# Nanobody substitutions at the interface with a Bacteroidota protein

The target was a polymerase nucleotidyl transferase domain-containing protein from Bacteroidota.

Target sequence: MSKRMKNNNQIIEIIKNTAQEYLPDAEVLLFGSHARNEASTESDYDILLITKTKLSPKEKLPIRTKIRKSLLLIGIRSDILIQSKSEVDKKKKLPGHIVRKILREAILL

Starting nanobody, numbered sequentially along the chain: QLQLVESGGGLVQAGGSMRLSCAASRNVENYVVGWHRQAPGKQRELVAKILFGFTGYADSVKGRFTISRDNTKNTVYLQMNSLKVEDTAVYYCAARPVGESDAYWGQGTQVTVSS

Folding the sequences together gives this model.
């Protein structure tokens, strides 16, 4: 059996589990090209993590870095966005905000 | 506490359609609301879930089932099309606040798909 190519469902499970290792209560969403079924095998995985409480930029930075590095070690390139439920609720109403674009395409993992 | 009441279950022929409703006692838009099912002798499994407007589905139901919500009625729906005998189960609505492990559960509604 080959370990060189993981299928997309396996990659998605790895992403979800890795993100929740560092943010165990976060809801994990996939957006971007992988959510639109437009990705190549080399495309980054765009990930939104929705947290219960708001995190400061100082709190977000090390979490994003740890998740990104952990995924990269196993060959998964990712971009991580962290928003609280209150931030999502507020920003989904703002024209042009990235959260509104994510709402149109994201998959709740 | 939050109360969830399922409705819409019953007997349906294979290939048919059915819509389940989960009425919540208050707004659940920022809850993860899910439909789970348990067939006799099997473990309960997630079928579909929704948060804000984001949805997710078990592979066994993708393309056949659609979860949606009407926030004006505090109700989450599961539209089930192309039903198979294997879809026979008690269907439960569950709602869990983002960031919490404990969910509120409804009492369930029986769906029986006959050949």
């Amino acid at each position: 059996m080959s370990k060189r190519m993981k299928n997309n469902n396996q990659i998605i499970e790895i992403i979800k589990n890795t993100a929740q290792e560092y943010l165990p209560d976060a809801e994990v969403l996939l957006f971007g090209s992988h959510a639109r079924n437009e990705a190549s095998t080399e495309s980054d995985y765009d990930i939104l993590l929705i947290t219960k409480t708001k995190l400061s930029p100082k709190e977000k930075l090390p979490i994003r870095t740890k998740i990104r590095k952990s995924l990269l070690l196993i060959g998964i390139r990712s971009d991580i966005l962290i928003q609280s439920k209150s931030e999502v609720d507020k920003k989904k109403k703002l024209p042009g905000h990235i959260v509104r674009k994510i709402l149109r395409e994201a998959i709740l993992l | 506490q939050l109360q969830l009441v399922e409705s819409g279950g019953g007997l349906v022929q294979a290939g048919g359609s059915m819509r389940l409703s989960c009425a919540a006692s208050r707004n659940v838009e920022n809850y993860v609301v899910g439909w789970h099912r348990q067939a006799p002798g099997k473990q309960r499994e997630l079928v579909a879930k929704i948060l804000f407007g984001f949805t997710g589905y078990a592979d066994s139901v993708k393309g056949r089932f659609t979860i949606s919500r009407d926030n004006t009625k505090n109700t989450v729906y599961l539209q089930m099309n192309s039903l198979k005998v294997e879809d026979t189960a008690v269907y439960y609505c569950a709602a869990r606040p983002v960031g919490e492990s404990d969910a509120y559960w409804g009492q369930g509604t029986q769906v029986t798909v006959s050949s």

All structures and binding outcomes described here were computational estimates, and none was measured.

## CDR1 and CDR2

In round 1, aspartate in place of Asn30 in the binder's CDR1 was predicted to boost binding. The asparagine had only grazed Lys85 on a target helix, whereas aspartate formed a salt bridge with it. Adding a complementary charge with little change in size probably explained the gain, and the substitution was kept.

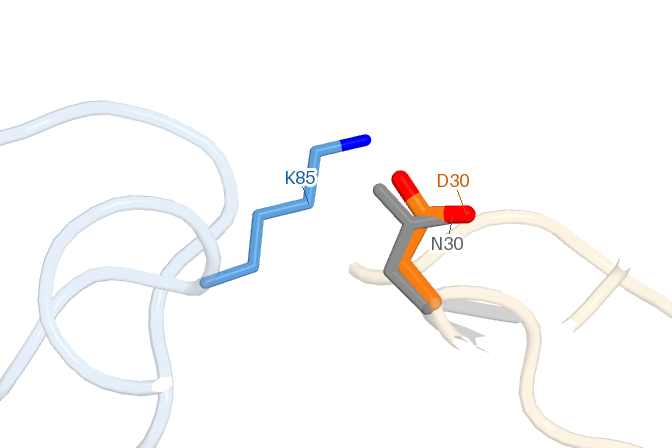
Aspartate (orange) in place of Asn30 (gray), with target Lys85 (blue). In every panel, a dashed line is a polar contact in that particular model; the text goes by what most predictions agree on, which may be fewer bonds.

Round 2 put methionine in place of Leu51 in CDR2, and predicted binding diminished sharply relative to the best design so far. Leucine had rested against Glu27 on a target strand. The variant could not be placed reliably, so its contacts offered no explanation, and Leu51 stayed.

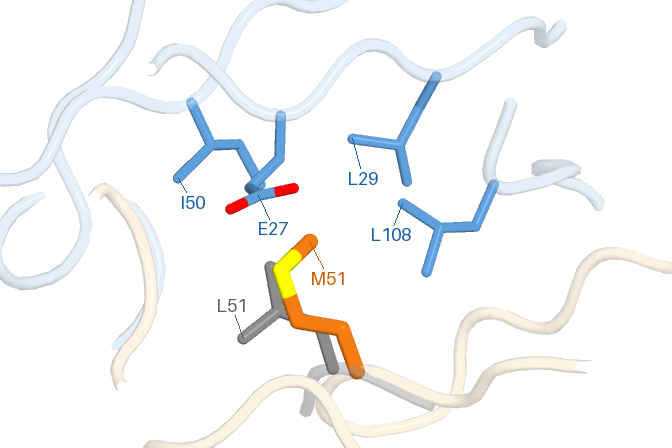
Methionine in place of Leu51, with target Glu27, Leu29, Ile50 and Leu108.

Glutamine in place of Gly56, in round 3, was predicted to diminish binding greatly and was dropped. This CDR2 glycine had lightly touched target Leu108. No dependable pose emerged for the variant, although a side chain may have been hard to accommodate there.

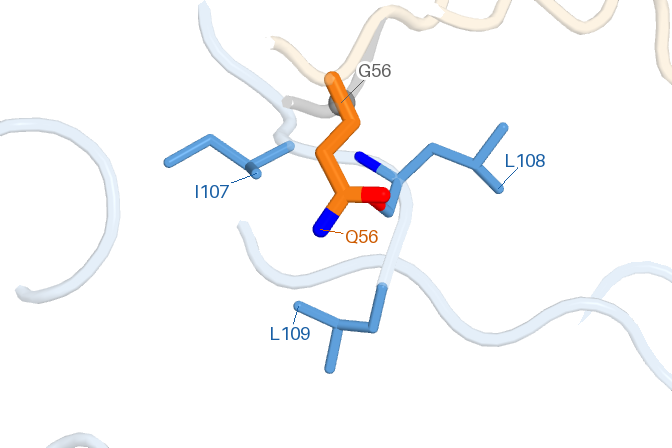
Glutamine in place of Gly56, with target Ile107, Leu108 and Leu109.

## CDR3 and its neighboring loops

Round 4 combined leucine in place of Phe54 with glutamate in place of Gly99, which greatly diminished predicted binding. In CDR2, Phe54 had covered a hydrophobic target patch of Leu29, Ile50, Ile102, Leu103 and Ala106. In CDR3, Gly99 had skirted target Asp25, Glu27 and Lys52. The discarded variant had no reliable pose, and neither substitution could be blamed alone.

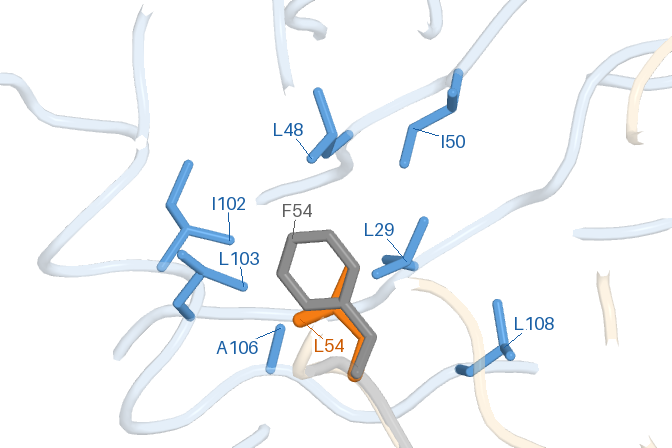
Leucine in place of Phe54, laid onto the earlier design's pose, with target Leu29, Ile50, Ile102, Leu103 and Ala106.

In round 5, glutamate in place of Pro97 and aspartate in place of Glu100 were together predicted to boost binding. Proline had made no steady contact, but Glu97 formed a salt bridge with target Lys85, while the shorter Asp100 preserved the bridge to target Lys52. Binder Val98 also gained contact with target Thr51 and Lys85. The added charge pairing or a reseated CDR3 may have helped, and both substitutions were carried forward.

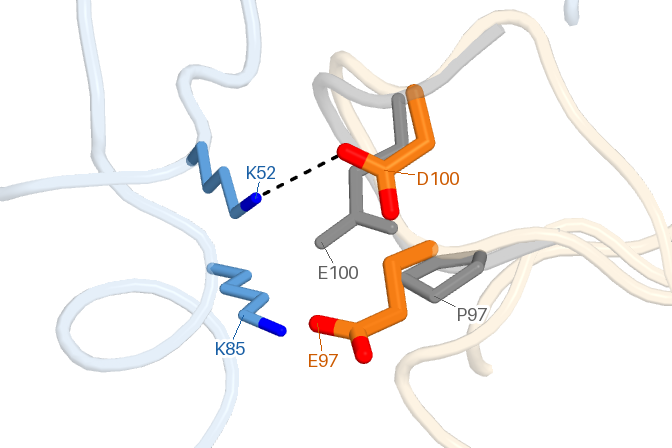
Glutamate in place of Pro97 and aspartate in place of Glu100, with target Lys52 and Lys85.

Round 6 introduced histidine in place of both Glu29 and Gly99, and modelled binding diminished steeply. Binder Glu29 had formed a salt bridge with target Lys92, despite lying near target Asp89, and Gly99 had shared a backbone hydrogen bond with target Asp25. Either interaction might have been disrupted, but the variant's placement was too uncertain to tell. Neither histidine was kept.

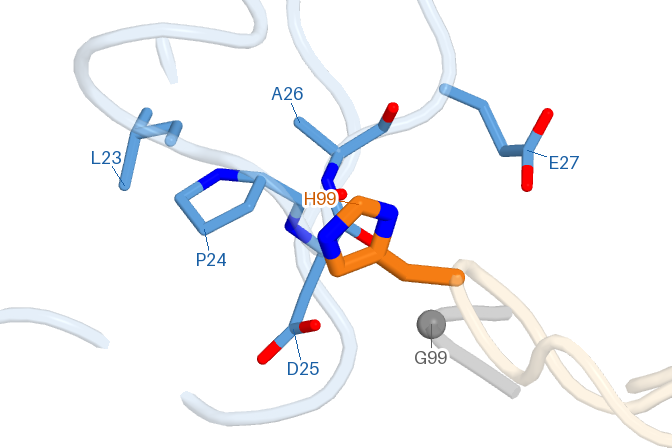
Histidine in place of Gly99, laid onto the earlier design's pose, with target residues Leu23 through Glu27.

## CDR2 and the hydrophobic patch

Arginine in place of Phe52 and isoleucine in place of Phe54, paired in round 7, were predicted to diminish binding severely. Phe52 had lain along target Lys85, Val88, Asp89 and Lys92, and Phe54 on the hydrophobic patch. Arginine might have been repelled by the lysines, but no trustworthy pose supported that reading, and the pair was set aside.

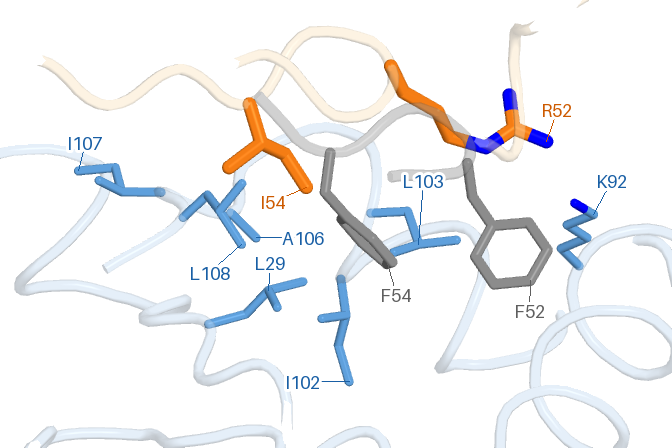
Arginine in place of Phe52 and isoleucine in place of Phe54, with target Leu29, Lys92, Leu103 and Ala106.

Round 8 tested alanine in place of Phe54 alone, which boosted predicted binding and was retained. Within the target patch, alanine reached only Leu29 and Ala106. However, binder Phe52 took over target Ile50 and Leu103, and binder Leu51 gained target Leu108, although Val98 lost touch with target Lys52. The bulky ring at position 54 had apparently kept its neighbors from settling onto the surface.

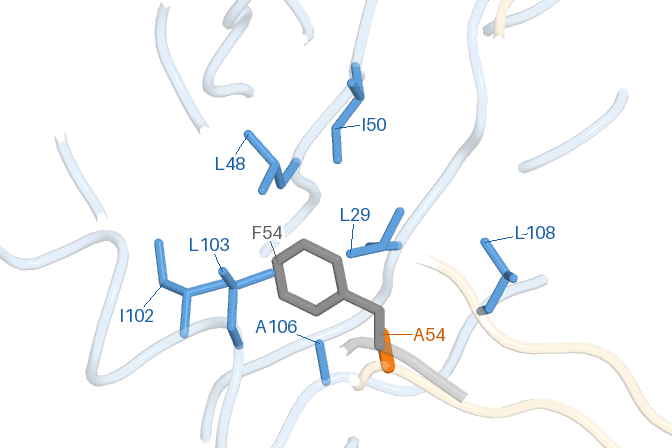
Alanine in place of Phe54, with target Leu29, Ile50, Leu103, Ala106 and Leu108.

With leucine in place of both Lys49 and Ile50 of the binder, round 9 greatly diminished predicted binding. Lys49, though close to the like charge of target Lys16, had touched target Leu108 and hydrogen-bonded to the backbone of target Leu109. Leu49 kept only the nonpolar contact, and position 50 remained marginal. Among other shifts, binder Glu97 lost its salt bridge and Leu51 left target Leu108. The missing hydrogen bond plausibly contributed, and neither leucine was adopted.

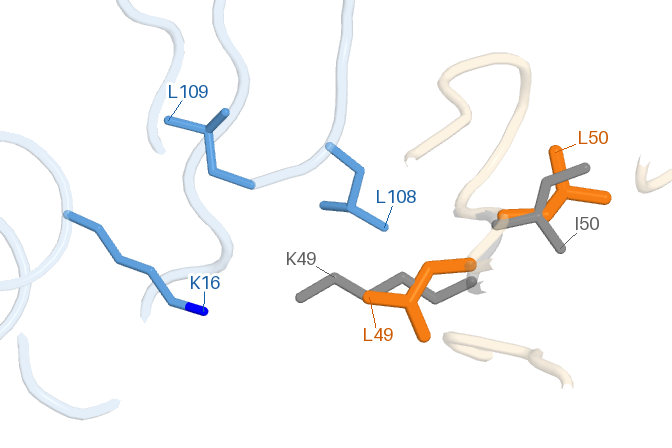
Leucine in place of binder Lys49 and Ile50, with target Lys16, Leu108 and Leu109.

Round 10 brought leucine in place of Tyr31 and tyrosine in place of Phe52, a pair predicted to boost binding. Position 31 made no steady contact before or after. Tyr52 kept most of the ring's contacts and added a hydrogen bond to target Asp89, which phenylalanine's side chain could not offer. Elsewhere, binder Asp30 settled against target Lys85, Glu97 lost its bridge to that lysine, and the Gly99 backbone switched from target Asp25 to Glu27. The hydroxyl was a likely contributor, though not tested alone, and both substitutions were kept.

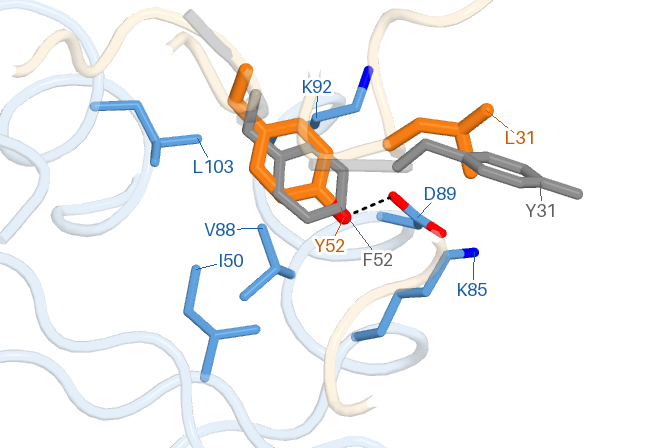
Leucine in place of Tyr31 and tyrosine in place of Phe52, with target Ile50, Val88, Asp89, Lys92 and Leu103.

## CDR3 near target Glu27 and Lys52

Isoleucine in place of Val98, in round 11, left predicted binding about the same. Both side chains lay against target Glu27, Ile50 and Lys85, so the extra carbon found no new partner. Valine remained.

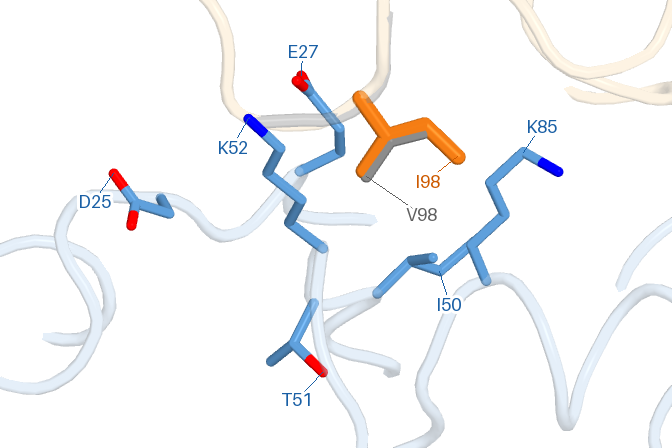
Isoleucine in place of Val98, with target Glu27, Ile50 and Lys85.

In round 12, tyrosine in place of Arg96 and histidine in place of Gly99 were predicted to diminish binding strongly. Target Glu27 lost both its salbridge partner, Arg96, and its hydrogen bond with the Gly99 backbone. Tyrosine scarcely reached it, while histidine leaned on target Asp25 and Lys52. A restored bridge from binder Glu97 to target Lys85 apparently could not compensate, and the pair was rejected.

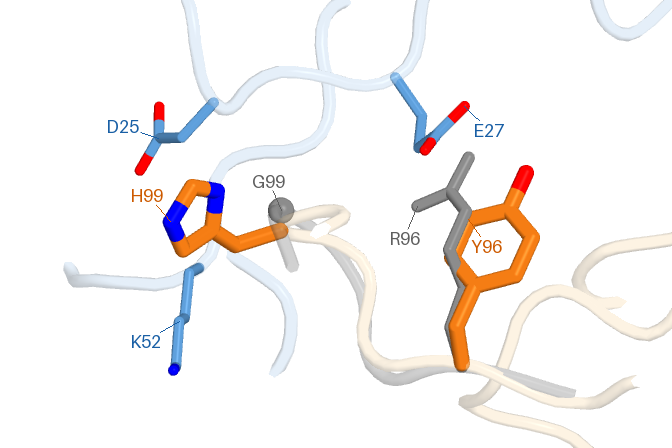
Tyrosine in place of Arg96 and histidine in place of Gly99, with target Asp25, Glu27 and Lys52.

Round 13 paired isoleucine in place of Val98 with glutamate in place of Asp100, and computed binding was essentially unchanged. Isoleucine matched valine's contacts, and either acid bridged to target Lys52, suggesting that charge mattered more than length at position 100. The best design so far stood.

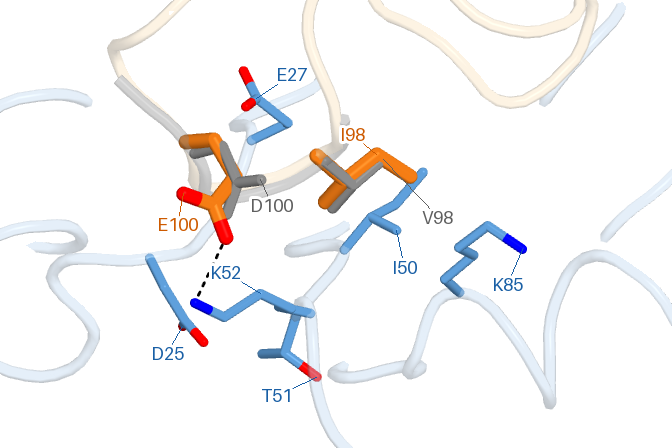
Isoleucine in place of Val98 and glutamate in place of Asp100, with target Glu27, Ile50, Lys52 and Lys85.

## Around the target's helices and C-terminal segment

Glycine in place of Asp30 and alanine in place of Gly53 made no clear difference to predicted binding in round 14 and were not kept. Gly30 gave up the salt bridge to target Lys85 but also removed a negative charge near target Asp89. Ala53 brushed target Leu103 and Arg104, where glycine had brushed Leu103 and Ala106. Losses and gains may have cancelled.

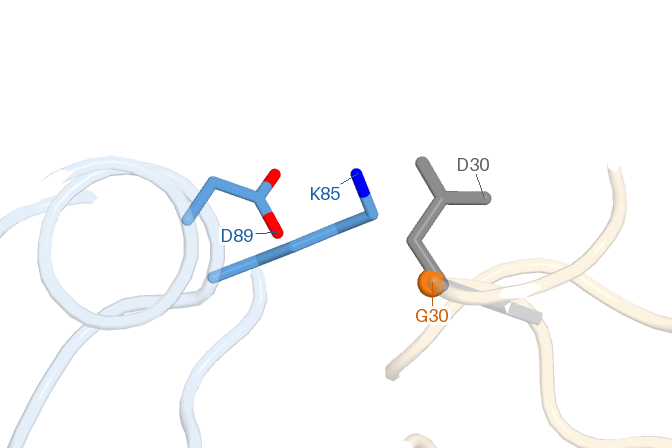
Glycine in place of Asp30, with target Lys85 and Asp89.

Round 15 placed leucine in place of Tyr52 and asparagine in place of Gly53, diminishing predicted binding. Leucine retained only target Leu103 from tyrosine's broad footprint and lacked its hydrogen bond, while Asn53 remained peripheral. Binder Glu29 also lost its salt bridge, and Leu51 its contact with target Leu108. Reduced coverage at position 52 was a plausible cause, and the pair was dropped.

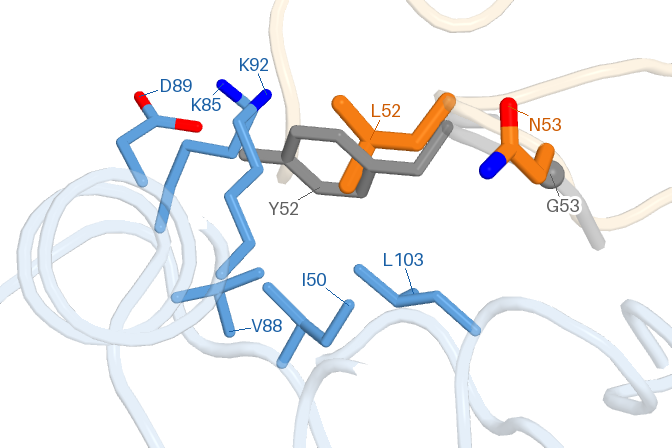
Leucine in place of Tyr52 and asparagine in place of Gly53, with target Val88, Asp89, Lys92 and Leu103.

In round 16, tryptophan in place of Tyr52 was predicted to diminish binding. The larger ring touched target Ile50, Lys85, Val88 and Leu103 but made no hydrogen bond to Asp89. Although binder Asp30 gained a bridge to target Lys92, Leu51 lost target Glu27 and Leu108, and Val98 lost target Ile50. The added bulk seemed to unsettle its neighbors, and tyrosine stayed.

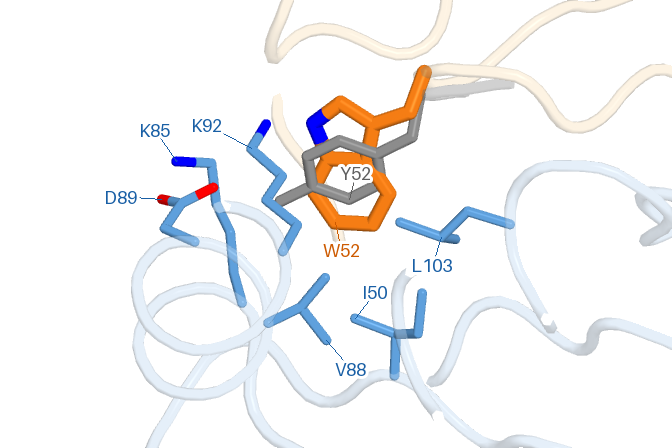
Tryptophan in place of Tyr52, with target Ile50, Lys85, Val88, Asp89 and Leu103.

Leucine in place of Gly56 diminished modelled binding in round 17 and was discarded. Glycine had made glancing contact with target Leu108, and leucine merely extended this to Ile107, so the contacts did not explain the loss. Together with the glutamine result, it suggested a need for glycine's small size or backbone freedom.

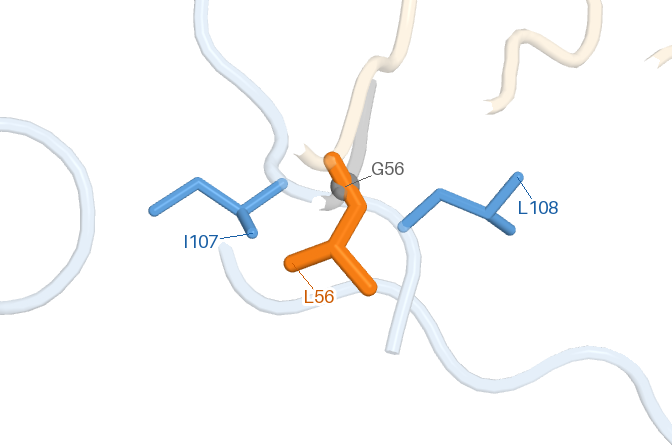
Leucine in place of Gly56, with target Ile107 and Leu108.

Round 18 put phenylalanine in place of Ala54, a reversal predicted to diminish binding greatly. The ring reoccupied the hydrophobic patch, but binder Tyr52 lost target Ile50 and Leu103, and Leu51 lost target Leu108. Tyr52 did gain a hydrogen bond to the backbone of target Lys85. As in round 8, the two rings appeared to compete for one surface, and alanine was retained.

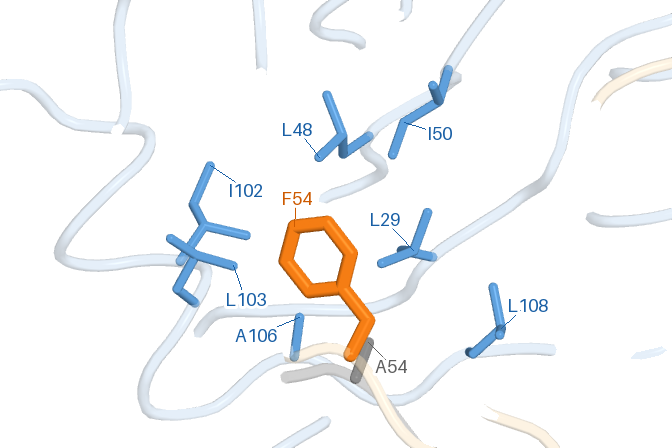
Phenylalanine in place of Ala54, with target Leu29, Ile50, Ile102, Leu103 and Ala106.

In round 19, lysine in place of Asp30 and asparagine in place of Arg96 sharply diminished predicted binding. Lys30 paired with target Asp89 instead of Lys85, which binder Glu97 took up. Asn96 made no steady contact, and the Gly99 backbone moved from target Glu27 to Asp25. As in round 12, target Glu27 lost both polar partners, a likely but unisolated cause. Neither substitution was kept.

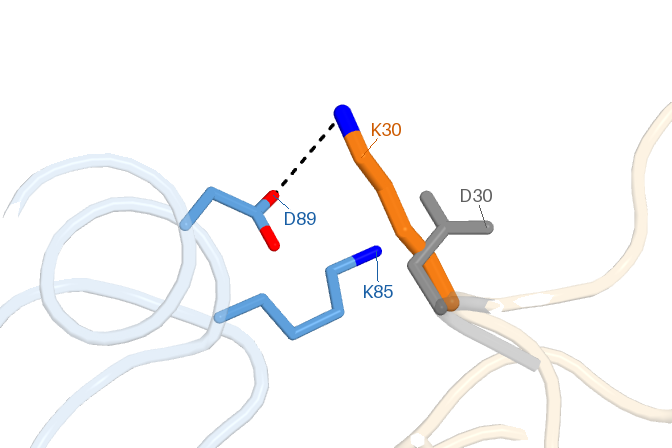
Lysine in place of Asp30, with target Lys85 and Asp89.

## The whole interface

The best design overall came from round 10 and was predicted to bind far better than the start. It carried Asp30, Leu31, Tyr52, Ala54, Glu97 and Asp100.

Final sequence: QLQLVESGGGLVQAGGSMRLSCAASRNVEDLVVGWHRQAPGKQRELVAKILYGATGYADSVKGRFTISRDNTKNTVYLQMNSLKVEDTAVYYCAAREVGDSDAYWGQGTQVTVSS

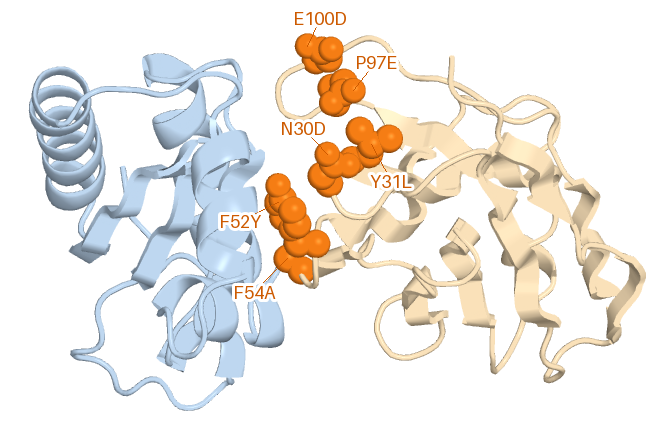
The final complex, with the target in pale blue, the binder in pale orange and side chains that differ from the start as orange spheres.

The predictions favored a CDR2 with tyrosine at position 52, spanning target Ile50, Val88 and Leu103 and hydrogen-bonding to Asp89. A small residue at binder position 54 appeared to leave room for that ring and for Leu51. Nearby, binder Lys49 and Thr55 held the backbone of target Leu109 and Leu108.

Around this core, the favored designs matched the target's charges, with acids at binder positions 29, 30 and 100 facing target Lys92, Lys85 and Lys52, and binder Arg96 facing target Glu27. Position 100 accepted either acid, position 98 accepted valine or isoleucine, and the acid at 30 was dispensable in one pairing. The predictions disfavored methionine at 51, tryptophan at 52, phenylalanine at 54, and glutamine or leucine at 56. Replacing binder Glu29, Lys49, Arg96 or Gly99 also fared poorly, although each was tested only alongside another substitution.